Client: The target is YfcL from Asticcacaulis taihuensis, possibly just one domain of it. What chemical problem does the site pose?

Consultant: It mixes aspartates and glutamates with greasy side chains. A binder has to cover nonpolar surface while accommodating charges that are costly to strip of water.

Client: The target sequence is MIDLDVDAGANAIVQLLEHYKTGQLERGVAAQQLMTFLGEAAQGMDLTADEDKRIEVYVMTLLRWIETDDLNPDEAASDLCDMRELAEANDPEFLDLLDTDAE

The starting antibody Fv is VH: EVQLVESGGGLVQPGGSLRLSCAASGFTIKRLYIHWVRQAPGKGLEWVASIYPYDGSTYYADSVKGRFTISADTSKNTAYLQMNSLRAEDTAVYYCARSLGSRLNNGRSRLSYWGQGTLVTVSS VL: DIQMTQSPSSLSASVGDRVTITCRASQSIGNNLAWYQQKPGKAPKLLIYSASKLRSGVPSRFSGSRSGTDFTLTISSLQPEDFATYYCQQMDYDTGIFTFGQGTKVEIK

A model of the two together, with the target as the first chain:
Amino acid sequence: MIDLDVDAGANAIVQLLEHYKTGQLERGVAAQQLMTFLGEAAQGMDLTADEDKRIEVYVMTLLRWIETDDLNPDEAASDLCDMRELAEANDPEFLDLLDTDAE
Amino acid sequence: EVQLVESGGGLVQPGGSLRLSCAASGFTIKRLYIHWVRQAPGKGLEWVASIYPYDGSTYYADSVKGRFTISADTSKNTAYLQMNSLRAEDTAVYYCARSLGSRLNNGRSRLSYWGQGTLVTVSS
Amino acid sequence: DIQMTQSPSSLSASVGDRVTITCRASQSIGNNLAWYQQKPGKAPKLLIYSASKLRSGVPSRFSGSRSGTDFTLTISSLQPEDFATYYCQQMDYDTGIFTFGQGTKVEIK
Repeated sequence: MIDLDVDAGANAIVQLLEHYKTGQLERGVAAQQLMTFLGEAAQGMDLTADEDKRIEVYVMTLLRWIETDDLNPDEAASDLCDMRELAEANDPEFLDLLDTDAE
Repeated sequence: EVQLVESGGGLVQPGGSLRLSCAASGFTIKRLYIHWVRQAPGKGLEWVASIYPYDGSTYYADSVKGRFTISADTSKNTAYLQMNSLRAEDTAVYYCARSLGSRLNNGRSRLSYWGQGTLVTVSS
Repeated sequence: DIQMTQSPSSLSASVGDRVTITCRASQSIGNNLAWYQQKPGKAPKLLIYSASKLRSGVPSRFSGSRSGTDFTLTISSLQPEDFATYYCQQMDYDTGIFTFGQGTKVEIK
């Protein structure tokens, strides 16, 4: 059964990552859009400068996994939506996920 | 505030049925995993079942397959455990817990929030 | 099935002691191991994930490490609030099956 609560933002992220994977979107542009997506969600969390920097590390790690086929666009969009929901809820588990030596 | 609240525990005879509820608040269960973990009196933790409501995937411990059914109603933000053909060894406190949909940093495999538990006693 | 063998099953310690609890997996699980603390009458609480990473808000006296299939939880200087039962746990991503160790009860000496 198709979930009627389909997130238009999740679909846009899948399309962005599909374009990145096929070479239709440059890495810097993809990274900036994803960093904006998470950074805007996290504005209420009072992140430290180091924590803000970790958002960039997380995004770059995710894009590398797309390049290497270790993560497909649907999985990555789900991860990013989870991150957004945590950030919007001011849930400290967001910080755990930013600790991303890509494990 | 993230909360999980179990309900529906009680006393039931062997062979009977009982349905547990796990009501979630402070987050939406649709894209997260919900798990049931039980603990018999004086014993350790035993995983029972998991559901991913987004795609409906379900997982069961061998000890409960064919007897228990996990389900979710995303419109009520609640997960359920239907327990049939209950046995004395099913006596336990039943916890619900959540993990993330994300594989990153083992988000799926770590149980980050737990409810308070509900006691199920199977006794004649 | 992956088995998690936890040792010791109980130990007695004094405030200020260094406490070490071990967990052995029956086969390779990488770093996919979590540690939980449980106090009587309460739900378990996540302390460590990915073998060595502290959950946000967990005191730095807790640490985790891995050597092959052997995993260790260390409390560097035991505090009164640390007397509890500790569990290790893994999940097999191929099957979705979770396995816990049998627990280690840390008691006041």

Consultant: H: and L: mark the antibody's heavy and light chains, each numbered sequentially; unprefixed residues are the target's. Every structure and outcome here is a computed prediction, with no binding measurements behind it.

Client: What does H:S102→I do in CDR-H3?

Consultant: The modelled interaction gets stronger. Serine hydrogen-bonds to D79; isoleucine gives up that bond but lies against D79, D82, M83 and L97, probably filling a partly greasy space between helices. The pose shifts, adding a salt bridge from H:R31 to D82 and contact between H:Y54 and M1. This mutant becomes the current lead.

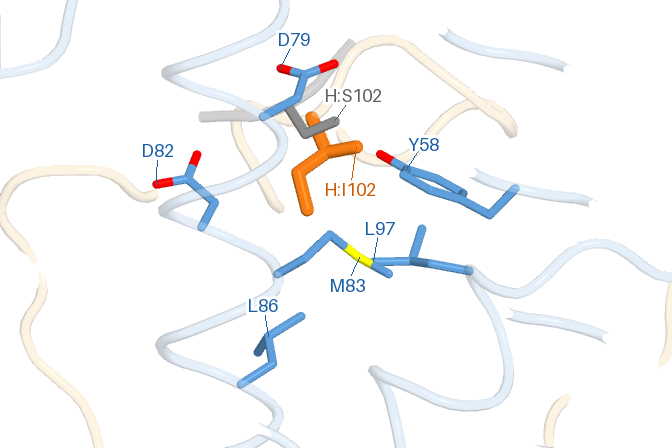
H:S102→I beside D79, D82, M83 and L97, with the old side chain gray, the new one orange and target residues blue. Here and below, any dashes link polar atoms that lie close in one sampled model; the text follows the consensus of the predictions, so the two can differ.

Client: What about H:R31→W + H:R103→K, in CDR-H1 and CDR-H3?

Consultant: That mutant is far inferior to the current lead by the score. Tryptophan rests on E85, abandoning arginine's hydrogen bonds to S78 and salt bridge to D82. Lysine moves the salt bridge at H:103 from D79 to E75. Losing those arginine pairings may be costly, but the blame cannot be divided.

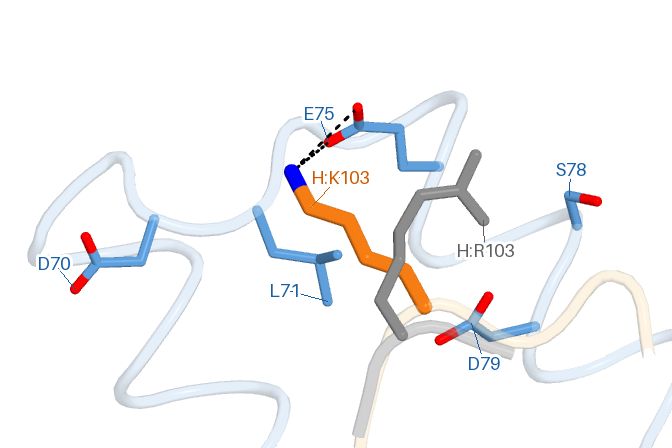
H:R103→K with L71, E75 and D79.

Client: And H:N105→H, in CDR-H3?

Consultant: It is expected to hurt. Asparagine hydrogen-bonds to the L97 backbone, whereas histidine leans on L97 and D99 and bonds to the D99 backbone instead. H:Y54 also loses the target's N-terminus. The compact amide may fit better where this helix gives way to a loop.

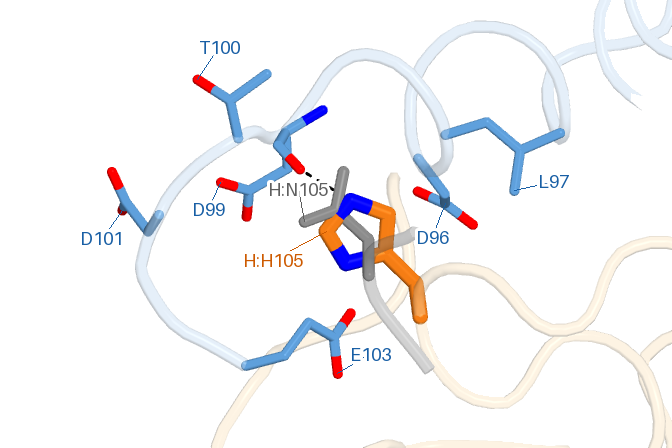
H:N105→H near L97, D99 and T100.

Client: How does H:R110→E + H:Y113→D fare, both in CDR-H3?

Consultant: The modelled interaction gets much weaker. In the lead, the arginine forms salt bridges with E93 and D96, and the tyrosine hydrogen-bonds to D91. The mutant cannot be placed reliably, so its contacts are unknown, but repulsion between the new and existing carboxylates is a likely cause.

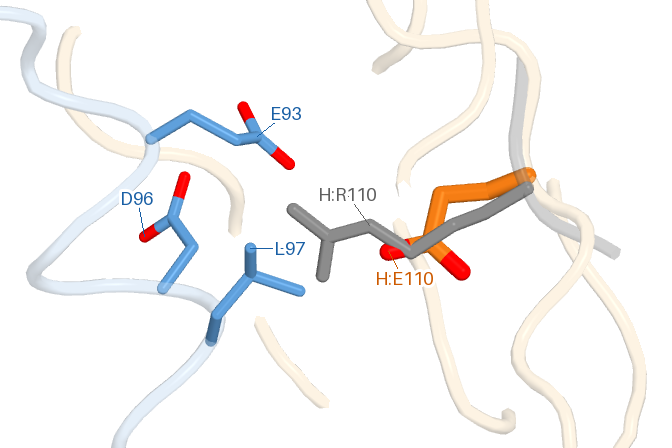
H:R110→E with E93, D96 and L97.

Client: What happens with H:L100→H + H:L104→S in the same loop?

Consultant: By the score, it is inferior. Histidine keeps L86 and L97 but loses E93. H:L104 nestles among Y58, T61, L62 and W65; serine retains W65 and hydrogen-bonds to Y58 and D79, but no longer reaches T61 or L62. Those bonds probably cannot repay the lost nonpolar burial, though the histidine may contribute too.

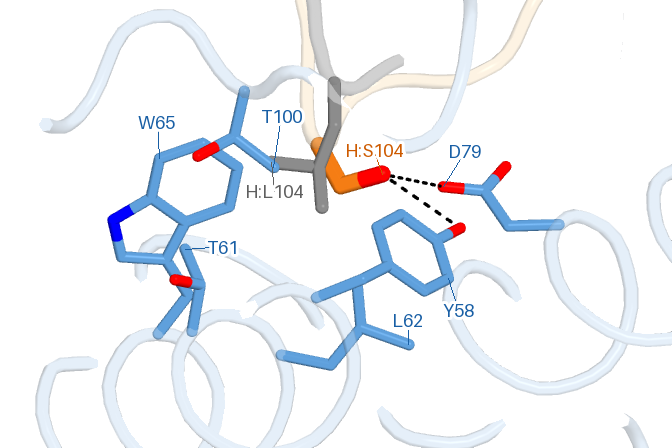
H:L104→S among Y58, T61, L62, W65 and D79.

Client: And H:L100→V + L:Y49→W, which involves the light-chain framework?

Consultant: Together they are expected to help, and both enter the current lead. Valine keeps L86 and L97 while releasing E93. Tryptophan stays against D96 without tyrosine's hydrogen bond to its backbone. Elsewhere H:Y54 loses the N-terminus, while H:L104 reaches T100 and the D101 backbone, and H:N106 bonds to D101. The benefit may lie in how CDR-H3 settles against that target loop.

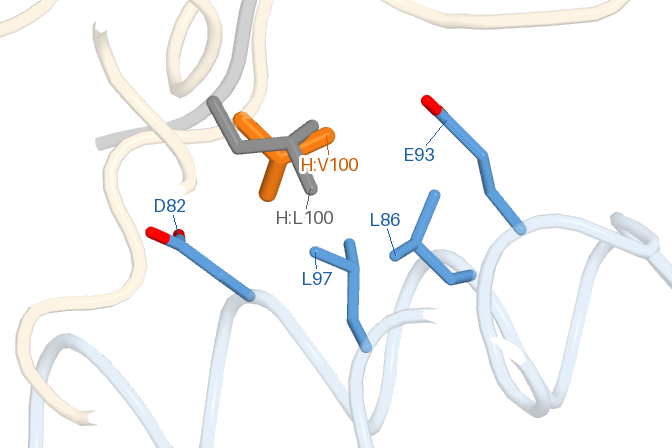
H:L100→V with L86, E93 and L97.

Client: What of H:R103→Y + H:R110→K?

Consultant: This mutant is superior by the score and takes over as the current lead. Tyrosine sacrifices the salt bridge to D79 but still covers L71, E75 and D79, keeping the backbone hydrogen bond to D79. Lysine preserves the bridges to E93 and D96. H:L104 switches its backbone bond from D101 to D79. Positive charge seems dispensable at H:103, though neither change can take sole credit.

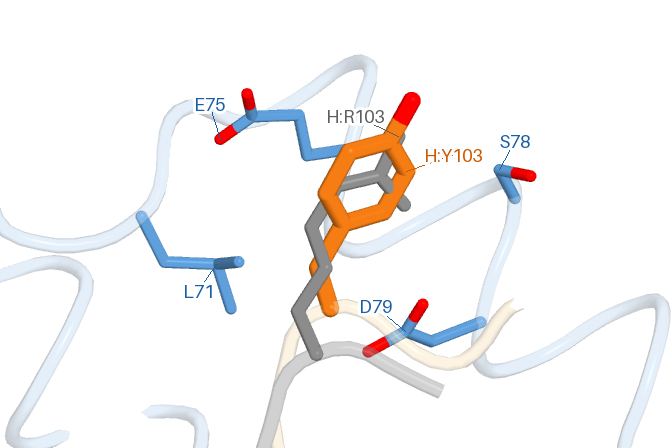
H:R103→Y beside L71, E75 and D79.

Client: How about H:G26→A + H:G107→I, in CDR-H1 and CDR-H3?

Consultant: The modelled interaction weakens. Alanine, like glycine, only grazes A89, and isoleucine finds no lasting contact where glycine brushed L97. Despite new contacts with D3 and the D101 backbone, H:N105 loses its bond to L97 and H:N106 its bond to D101. Perhaps CDR-H3 needs glycine's flexibility.

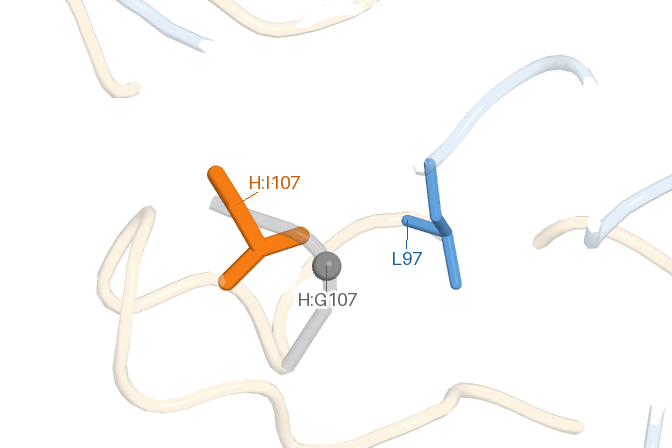
H:G107→I near L97.

Client: What does H:Y103→K + H:N105→E give?

Consultant: It is expected to hurt badly. Lysine gains a salt bridge to E75 but covers D79 less. Glutamate touches L97 and T100, losing asparagine's bonds to the L97 and D99 backbone. Its side chain cannot donate a hydrogen bond and brings negative charge toward an acidic loop, which may explain part of the drop.

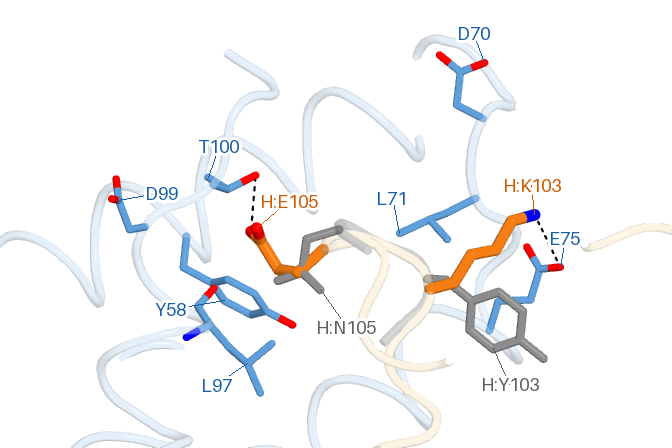
H:Y103→K + H:N105→E with L71, E75, L97, D99 and T100.

Client: And H:R31→H + H:S112→K?

Consultant: The score rates it far inferior. The lead has H:R31 paired with D82 and, in CDR-H3, H:S112 hydrogen-bonded to E93; the mutant has no trustworthy pose. Histidine is shorter than arginine and mostly neutral, while lysine may crowd the serine's place. Adding a positive residue near an acid is evidently no guarantee.

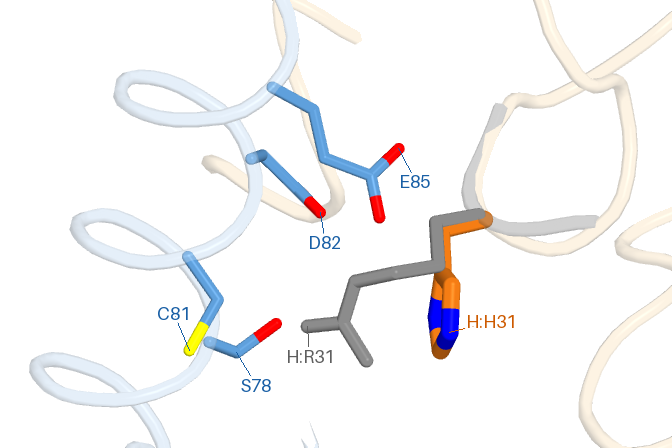
H:R31→H overlaid on the current lead's pose, near S78, D82 and E85.

Client: What about H:Y103→D + H:N106→D?

Consultant: The pair weakens the modelled interaction. Aspartate at H:103 keeps the backbone bond to D79, but replaces the ring's broad contact with a negative charge close to E75 and D79. At H:106 the hydrogen bond to D101 disappears. Both effects are consistent with like charges repelling.

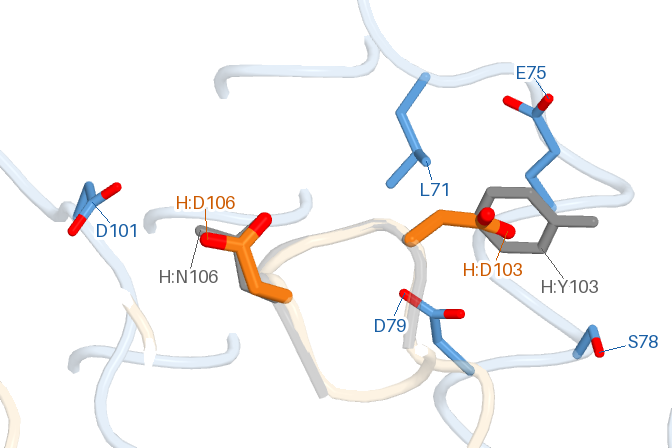
H:Y103→D + H:N106→D with E75, D79 and D101.

Client: How does H:I102→L + H:Y103→R compare?

Consultant: It is about level by the score, so the current lead stays. Leucine meets D79, M83 and L97 just as isoleucine does. Arginine covers the same residues as tyrosine and restores the salt bridge to D79. Both look like workable substitutes, although opposing effects could be cancelling.

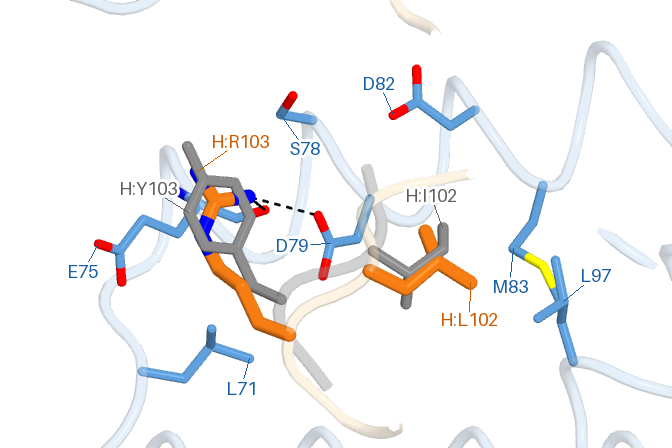
H:I102→L + H:Y103→R with L71, E75, D79, M83 and L97.

Client: And H:K30→S, in CDR-H1?

Consultant: It is expected neither to help nor to hurt, and is not kept. The lysine pairs with D3 in the starting design, but in the current lead it has no steady partner, and neither does serine. Hydrogen bonds to D99 and D101 drop out elsewhere without apparent cost.

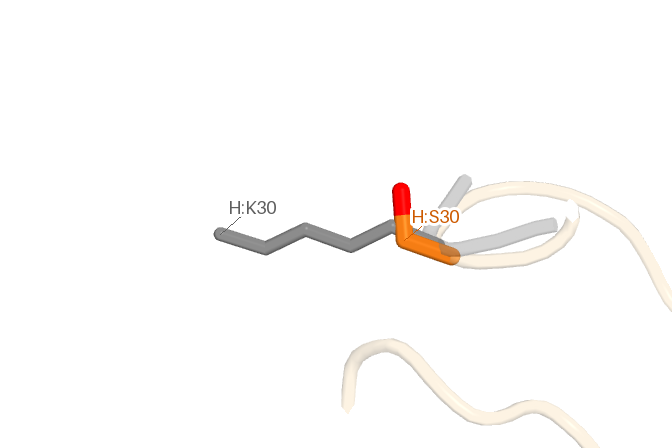
H:K30→S, with no target residue close enough to be drawn.

Client: What comes of H:I102→F + L:W49→Y?

Consultant: A much weaker modelled interaction. Phenylalanine keeps D79, M83 and L97 and also reaches Y58. Tyrosine regains its bond to the D96 backbone but loses tryptophan's contact with L97. Meanwhile H:V100 leaves L86 and H:N106 releases D101. The ring at H:102 may be too bulky for the loop to seat well, though the tyrosine could share responsibility.

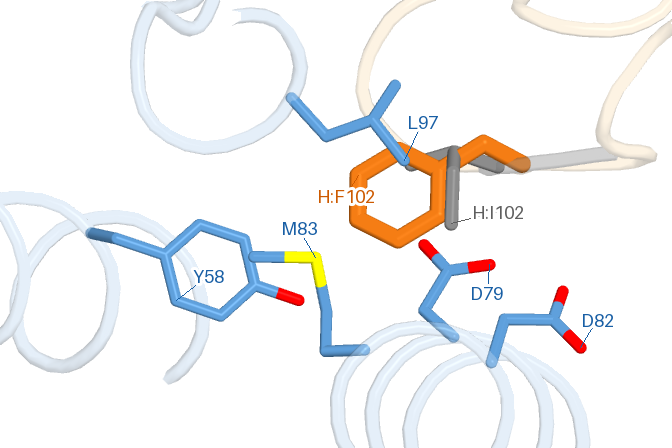
H:I102→F among Y58, D79, M83 and L97.

Client: And H:Y113→H + L:S56→E, the latter in CDR-L2?

Consultant: The modelled interaction is essentially unchanged, and the lead stands. Histidine, like tyrosine, only skims D91 and E93. Glutamate keeps the backbone bond to D96 but loses serine's side-chain bond. It also touches L95 and forms a salt bridge with R54, which may offset sitting near the negative D96.

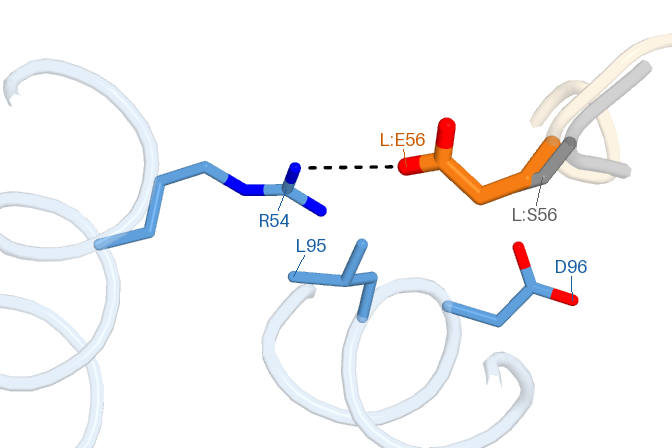
L:S56→E with R54, L95 and D96.

Client: Which design is best overall?

Consultant: The one carrying H:L100→V + H:S102→I + H:R103→Y + H:R110→K + L:Y49→W. It is far superior to the start by the score, and its interface is predicted with confidence.

Its sequence is VH: EVQLVESGGGLVQPGGSLRLSCAASGFTIKRLYIHWVRQAPGKGLEWVASIYPYDGSTYYADSVKGRFTISADTSKNTAYLQMNSLRAEDTAVYYCARSVGIYLNNGRSKLSYWGQGTLVTVSS VL: DIQMTQSPSSLSASVGDRVTITCRASQSIGNNLAWYQQKPGKAPKLLIWSASKLRSGVPSRFSGSRSGTDFTLTISSLQPEDFATYYCQQMDYDTGIFTFGQGTKVEIK

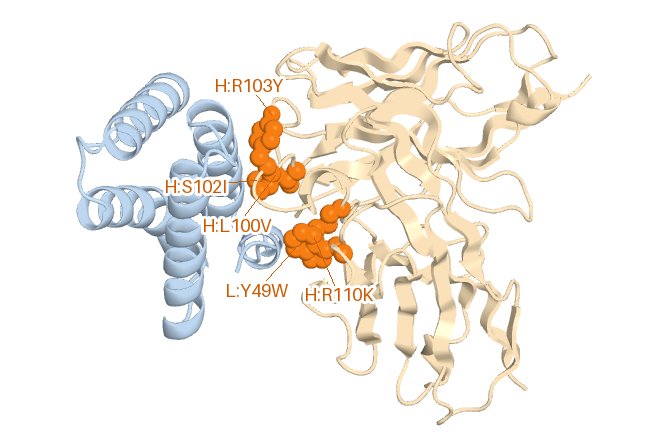
The whole final complex, with the target pale blue, the binder pale orange and side chains that differ from the start as orange spheres.

Client: So what does this target want from a binder?

Consultant: The predictions favor a nonpolar CDR-H3 core: valine at H:100 against L86 and L97, isoleucine or perhaps leucine at H:102 against M83 and L97, and leucine at H:104 against Y58, L62 and W65. Tyrosine or arginine at H:103 covers L71, E75 and D79, and tryptophan at L:49 lies on D96 and L97.

Around that core they favor positive partners for the acids: H:R31 for D82, H:R98 for D91 and E93, H:K110 for E93 and D96, and L:K53 for D101. Small neutral groups supply hydrogen bonds, notably H:N105 to the L97 and D99 backbone and H:S112 to E93.

Most of the warnings come from paired changes, so they are tentative. The predictions argue against new carboxylates in CDR-H3, replacing H:R31 or H:N105, lysine at H:103, polar residues at H:100 or H:104, and extra bulk at H:102, H:107 or H:112.